# Substitutions in a minibinder against ribosomal protein uL22c

The target is large ribosomal subunit protein uL22c from Mesangiospermae.

Target sequence: MIKRKNSCSSTEVKVLAQHICMSVFKARRVIDQIRGRSYEETLRILELMPYRASYPILKMVYSAASNASHNMGWDEADLFLSKAEVNGGAIVKKLRPRARGRSFPIKRPTCHITIVLDVI

Starting binder sequence: SEELEDAAMARYMSPGEVRAAMREAVEAFARGEKLSVRFMRRVIARHARGYGEMSEEELKMVIKALYRRLAPYFMEQQRRAQQ

Predicted starting complex, target first:
């Protein structure tokens, strides 16, 4: 009875970022540009992209690739984004303490970003 | 799938050839070399008598199967080095 082996691939590196203070729309705009691309092409795209949303995603991809190379011995140049997804999260209320004698509530959308790197 | 990858490796490599390929990869990693896909192709070509009969898809499956077999050794060595 082997029910869980197929859900754990040793050649996949999954990175999940939860509760990112970013709208799903802005995150998807970035994610749609990199889905299925090689790691090196993904870095070039994210570094040249004019959107602030690219930086958290760049950190996710870079960290996952470095981890894979360090732990498994793989060459980062052989990695690609096999999956890239964004799911909506809660709306977070924050208080902006700049107003004299009062704080303004603001609503900030959040999202969850899932990136999977694979070799070959 | 992992089952197809393992089957491809078993089809084209004897257990002894698998062990020799793994030994070469472990030694390269110990020297500080990365186990690139290119390196893995060369290792398979050197040790697998069935190399010339593999399609590109089958070769990819064999490479992935070897990576999976190597992963526990490197993860265990990494864990021990941190203790």
């Amino acid at each position: 009875m082997i029910k869980r082996k197929n859900s754990c691939s040793s050649t996949e590196v999954k990175v999940l970022a939860q509760h990112i203070c970013m709208s799903v729309f802005k995150a998807r705009r970035v994610i749609d540009q990199i889905r299925g691309r090689s790691y090196e092409e993904t870095l070039r795209i994210l570094e040249l992209m004019p959107y602030r949303a690219s930086y958290p995603i760049l950190k996710m991809v870079y960290s996952a690739a470095s981890n894979a190379s360090h732990n498994m011995g793989w060459d980062e140049a052989d990695l690609f984004l096999s999956k890239a997804e964004v799911n909506g999260g809660a709306i977070v209320k924050k208080l902006r303490p700049r107003a004299r004698g009062r704080s303004f509530p603001i609503k900030r959308p959040t999202c969850h970003i899932t990136i999977v790197l694979d070799v070959i | 799938s992992e089952e197809l990858e393992d089957a491809a490796m078993a089809r084209y490599m004897s257990p002894g050839e698998v062990r020799a390929a793994m030994r070469e990869a472990v030694e390269a990693f110990a020297r500080g070399e990365k186990l690139s896909v290119r390196f893995m192709r060369r290792v398979i070509a050197r040790h697998a008598r069935g190399y010339g009969e593999m399609s590109e898809e089958e070769l990819k499956m064999v490479i992935k199967a070897l990576y999976r077999r190597l992963a526990p050794y490197f993860m265990e060595q990494q864990r021990r080095a941190q203790q």

All structures and binding outcomes here are predictions, with no experimental measurements behind them.

## 1. Tyr67→Arg

Tyr67→Arg is predicted to be helpful, and this candidate replaces the starting design as the running best. In the binder's fourth helix, Tyr67 rests against target Trp74 and Val119. Arginine keeps these contacts while adding a salt bridge to target Asp78 and a hydrogen bond to the Ile120 backbone. Its hydrocarbon stem and charged tip probably suit this mixed nonpolar and acidic site, although neighboring contacts also shift.

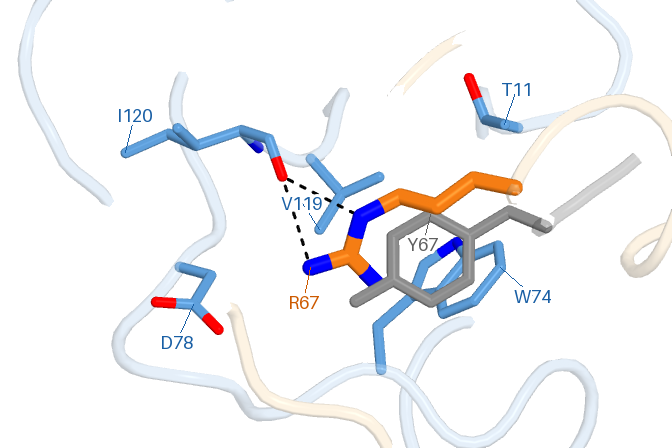
Tyr67→Arg near target Trp74, Asp78, Val119 and Ile120, with the old side chain gray, the new one orange and target residues blue. Only one of the repeated predictions is pictured each time, with dashes for its possible hydrogen bonds; the discussion ignores those that don't recur across predictions.

## 2. Lys34→Thr

Lys34→Thr scores far below the running best. Lys34, in a binder loop, hydrogen-bonds to the side chain and backbone of target Ser69 and lies against Asp75. The variant cannot be placed reliably on the target. Threonine is probably too short to reach Ser69, and it removes a positive charge beside the aspartate.

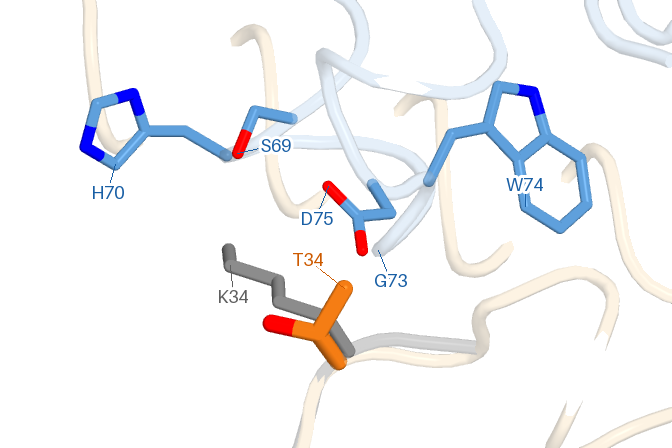
Lys34→Thr laid onto the earlier design's pose, near target Ser69 and Asp75.

## 3. Lys34→Asn/Leu35→Trp/Lys64→Leu

Together, Lys34→Asn/Leu35→Trp/Lys64→Leu are strongly disfavored by the calculation. Next to Lys34 in the binder loop, Leu35 forms a main-chain hydrogen bond with target Gly73 and touches Trp74. Binder Lys64, in helix 4, contacts target Thr11 and Val119 and forms a salt bridge with Asp118. No dependable model of the new complex emerges, so lost charges and added bulk cannot be told apart as causes.

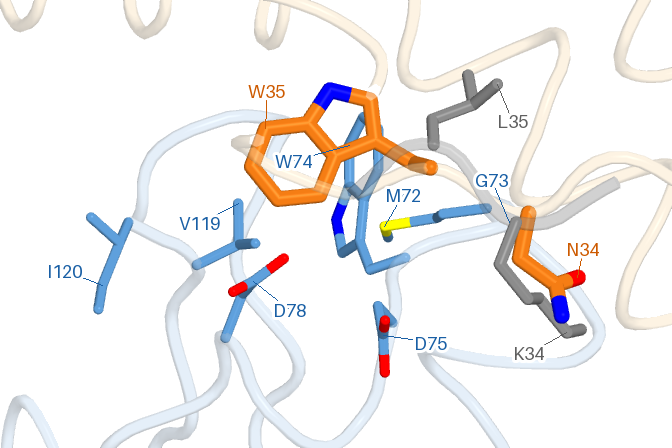
Lys34→Asn/Leu35→Trp laid onto the earlier design's pose, near target Gly73, Trp74 and Asp75.

## 4. Ala71→Leu

Ala71→Leu is predicted to destabilize the complex relative to the running best. Ala71, in binder helix 4, touches target Ser10 and Trp74, and leucine additionally reaches Cys8, Thr11 and Met72. However, binder Leu35 loses target Trp74, and binder Arg68 loses target Ser10 and Thr11. The larger side chain appears to gain its contacts at the expense of others.

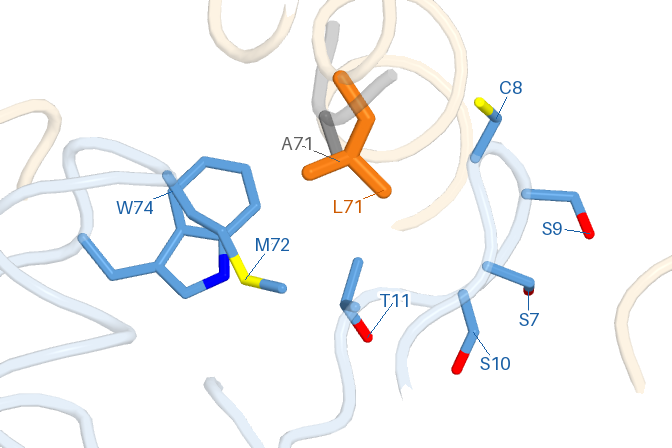
Ala71→Leu among target Cys8, Ser10, Thr11, Met72 and Trp74.

## 5. Arg67→Trp

With Arg67→Trp, the candidate scores far below the running best. Its position on the target is uncertain, so new contacts cannot be assigned. Tryptophan offers ample nonpolar surface but cannot replace arginine's salt bridge to target Asp78, and its rigid ring may fit poorly beside Trp74 and Val119.

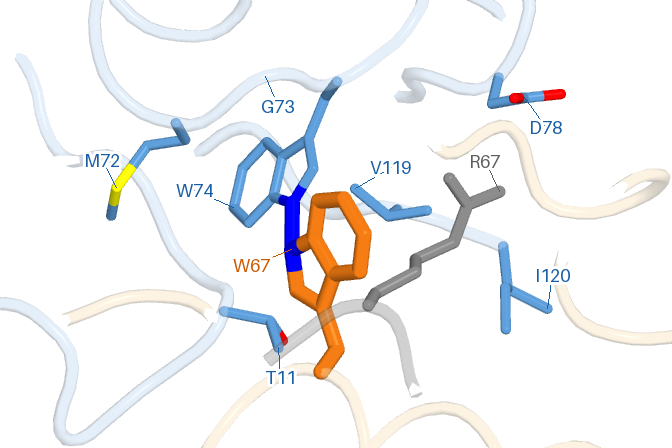
Arg67→Trp with target Trp74, Asp78, Val119 and Ile120.

## 6. Ser36→Arg

Ser36→Arg is predicted to be very harmful. Ser36 lies in the binder loop against target Asp75, and the variant has no well-defined binding arrangement. Although arginine complements aspartate in charge, this part of the loop may approach the target too closely to admit a long side chain.

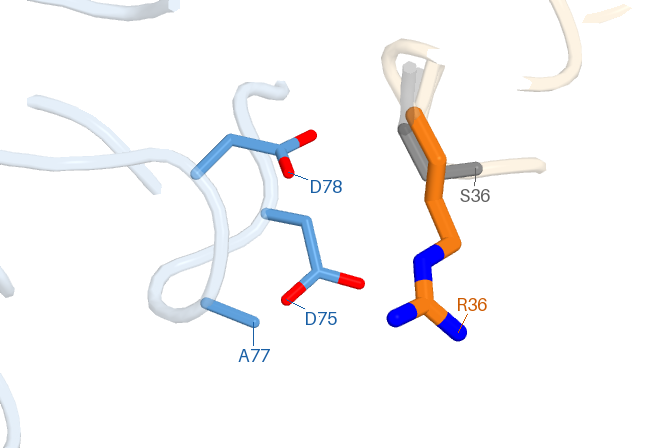
Ser36→Arg beside target Asp75, Ala77 and Asp78.

## 7. Phe29→Lys

Phe29→Lys is favored by the calculation and joins Arg67 in the running best. In binder helix 2, phenylalanine touches only target Gly73, whereas lysine also reaches Met72. A flexible chain may follow this surface better than a rigid ring, and no salt bridge appears that would explain the gain. Binder Lys34 meanwhile loses its hydrogen bond to the backbone of target Ser69.

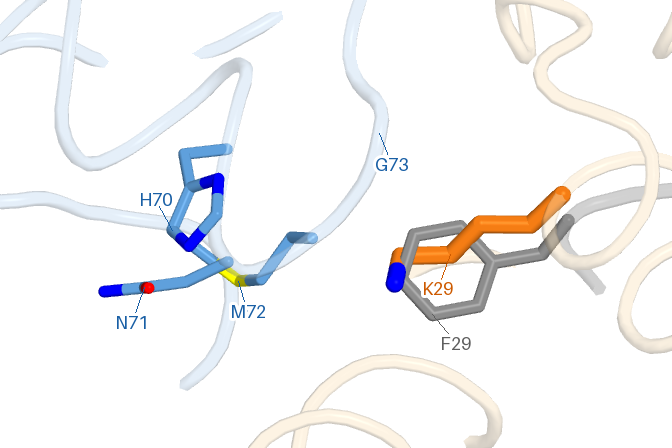
Phe29→Lys near target Met72 and Gly73.

## 8. Met9→Leu/Pro72→Ala/Met75→Glu

The combination Met9→Leu/Pro72→Ala/Met75→Glu scores above the running best, and all three substitutions are carried forward. Binder position 9, in helix 1, has no persistent target contact before or after. In helix 4, Pro72 touches target Ser10, while its alanine replacement touches Cys8. Binder Met75 only grazes target Asn71 and Met72, whereas glutamate hydrogen-bonds to Ser9. Binder Ala71 also loses contact with target Ser10. The new hydrogen bond and the removal of a proline from a helix are both plausible benefits, but neither is tested alone.

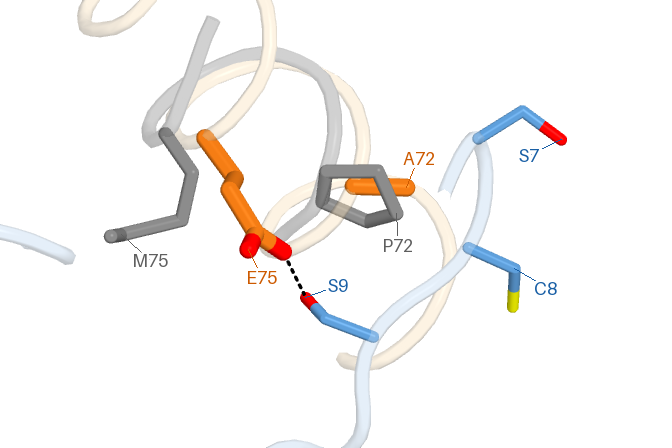
Pro72→Ala/Met75→Glu near target Ser7, Cys8 and Ser9, with the old binder laid onto the new pose.

## 9. Lys29→His/Lys34→Leu/Arg67→Asp

Lys29→His/Lys34→Leu/Arg67→Asp is predicted to destabilize the complex severely. The replaced residues engage target Met72 and Gly73, Ser69 and Asp75, and the site around Asp78, respectively, and the variant yields no trustworthy placement. Aspartate could repel target Asp78, and leucine cannot hydrogen-bond to Ser69 as lysine does, but the share of each substitution is unknown.

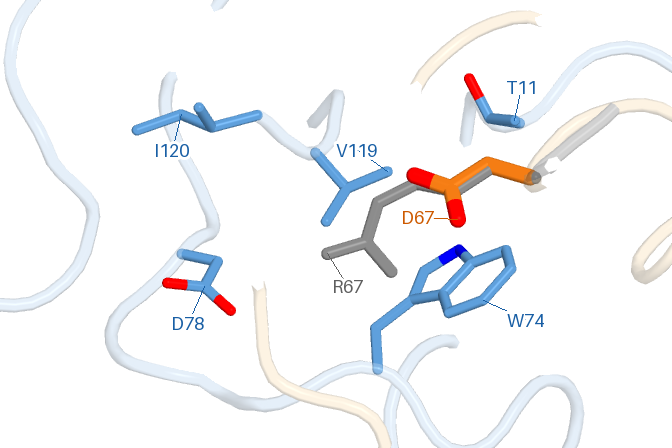
Arg67→Asp laid onto the earlier design's pose, near target Trp74, Asp78 and Val119.

## 10. Val37→Lys

Val37→Lys is heavily disfavored relative to the running best. In binder helix 3, Val37 hydrogen-bonds through its backbone to target Asp78 and nestles against Asp78 and Ile120. Lysine preserves the hydrogen bond but loses the packing, which suggests that side-chain contact here matters more than a positive charge near the aspartate.

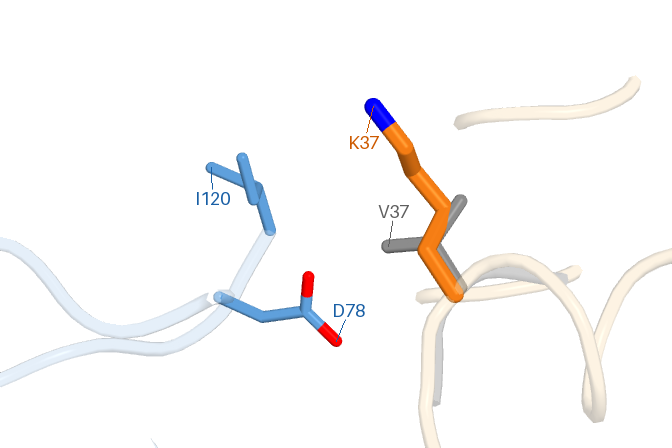
Val37→Lys with target Asp78 and Ile120.

## 11. Arg67→Ile

The Arg67→Ile candidate scores far below the running best. Isoleucine still meets target Trp74 and Val119 and adds Thr11, but the Asp78 salt bridge and the hydrogen bond to the Ile120 backbone disappear. Contacts elsewhere also rearrange, with binder Lys34 leaving target Asp75. Nonpolar contact apparently cannot compensate for arginine's polar interactions.

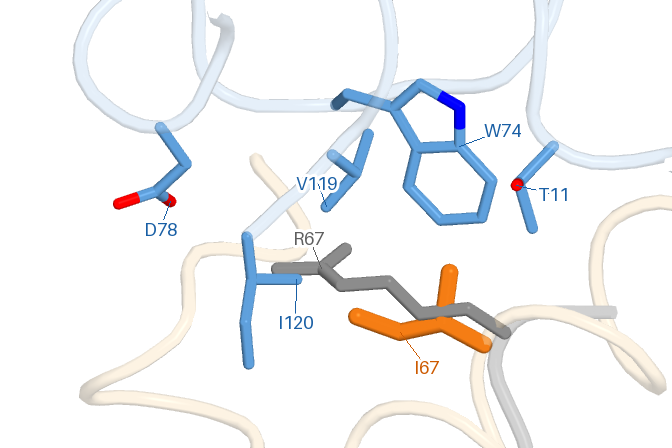
Arg67→Ile among target Thr11, Trp74, Asp78, Val119 and Ile120.

## 12. Leu35→Ser

Leu35→Ser is predicted to be highly harmful. In the running best, this loop leucine covers target Gly73 and Trp74 while its backbone bonds to that of Gly73. The calculation cannot settle on a bound structure for the variant. Serine has the same backbone groups, so the loss of leucine's nonpolar bulk is the likelier cause.

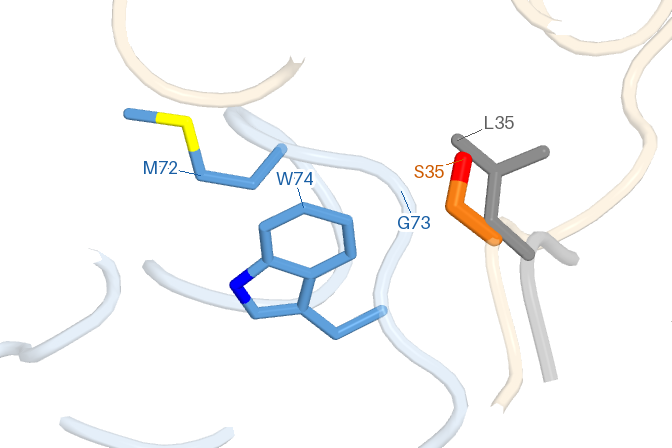
Leu35→Ser laid onto the earlier design's pose, near target Met72, Gly73 and Trp74.

## 13. Val37→Tyr

Val37→Tyr is predicted to be harmless, scoring about level with the running best, which retains valine. Tyrosine keeps the backbone hydrogen bond to target Asp78 and the contact with Ile120, though not the packing against Asp78. Binder Gln78 gains a hydrogen bond to target Asn71. Set beside the lysine variant, this suggests that covering Ile120 is the side chain's main role.

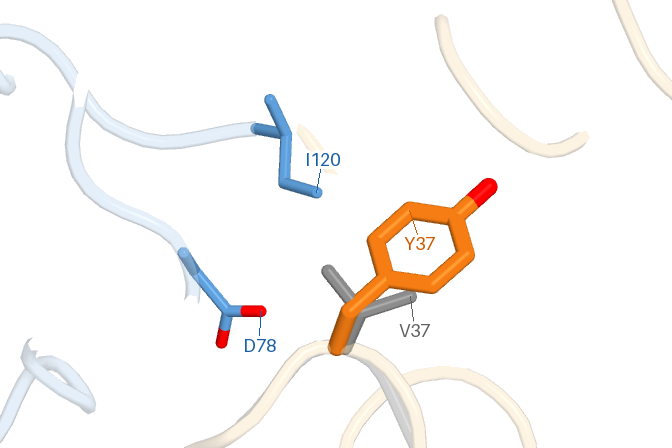
Val37→Tyr with target Asp78 and Ile120.

## 14. Ser36→Tyr

Ser36→Tyr is strongly disfavored by the calculation. Serine sits against target Asp75, while the tyrosine variant gives no credible docked arrangement. Arginine and tyrosine differ in chemistry yet fare alike here, pointing to limited room or to a loop shape that depends on serine.

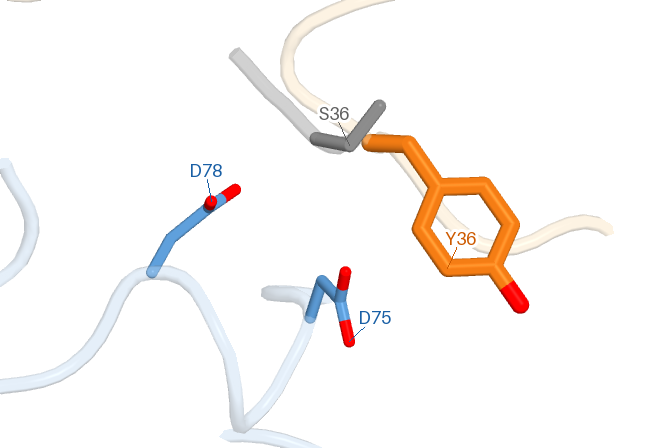
Ser36→Tyr beside target Asp75 and Asp78.

## 15. Arg67→Val

For Arg67→Val, the prediction is a greatly destabilized complex. The variant's contacts cannot be resolved, but valine has neither the reach nor the polar groups to bond with target Asp78 and the Ile120 backbone. That reading agrees with the isoleucine result.

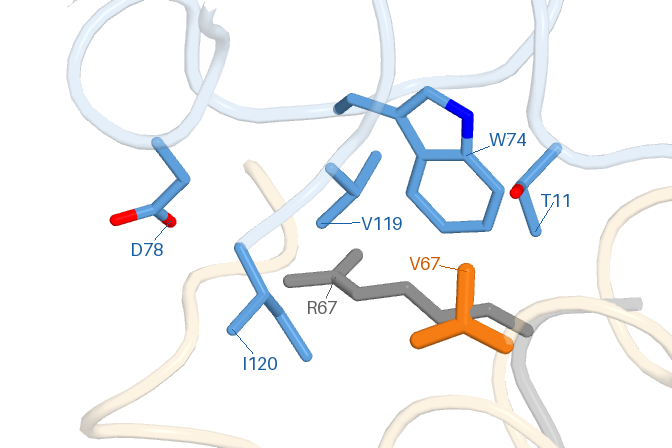
Arg67→Val near target Trp74, Asp78, Val119 and Ile120.

## 16. Ala71→Asn

Ala71→Asn scores below the running best. Alanine at this stage touches target Met72; asparagine keeps that contact, reaches Trp74 and hydrogen-bonds to the Ser10 backbone. Binder Leu35 and Arg67, however, both lose contact with target Trp74. As with leucine, a larger residue at position 71 seems to disturb the packing around this tryptophan.

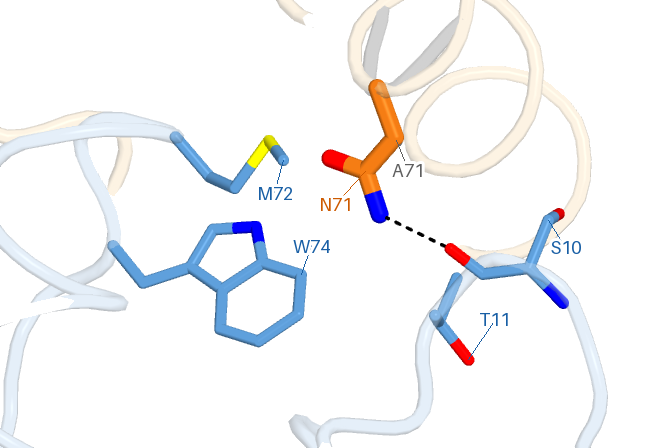
Ala71→Asn near target Ser10, Met72 and Trp74, with the old binder laid onto the new pose.

## Overall best and target preferences

The overall best is candidate 8, which carries Met9→Leu/Phe29→Lys/Tyr67→Arg/Pro72→Ala/Met75→Glu. It scores far above the starting design, and its interface is predicted with confidence.

Final binder sequence: SEELEDAALARYMSPGEVRAAMREAVEAKARGEKLSVRFMRRVIARHARGYGEMSEEELKMVIKALRRRLAAYFEEQQRRAQQ

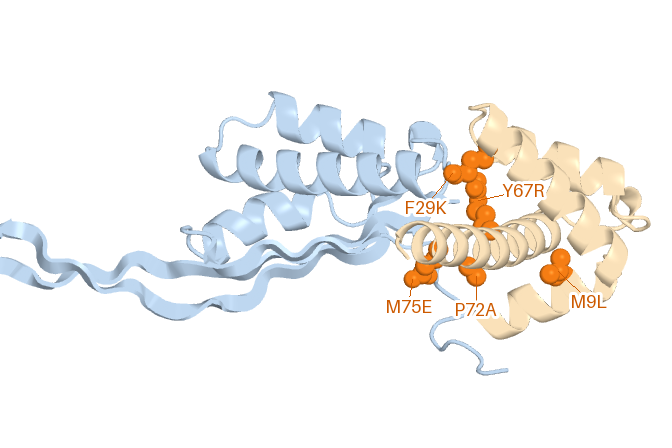
The final complex, with the target pale blue, the binder pale orange and side chains that differ from the start as orange spheres.

The predictions favor an interface built on binder residues 34 to 37 and helix 4. Position 67 is best served by arginine, which lies along target Trp74 and Val119 while bonding to Asp78 and the Ile120 backbone. The binder loop favors a long hydrogen-bond donor, lysine, at 34, a nonpolar leucine at 35 and a small serine at 36. At 37, either valine or tyrosine covers target Ile120.

Around this core, the calculation prefers lysine to phenylalanine at binder position 29, and favors Leu9, Ala72 and Glu75 as a group. Binder Lys64 pairs with target Asp118, although its contribution is not isolated.

The predictions argue against nonpolar or aromatic residues at 67, shorter side chains at 34 or 35, bulk at 36 and lysine at 37. They also favor keeping position 71 small, since larger residues there gain contacts of their own while others around target Trp74 are lost.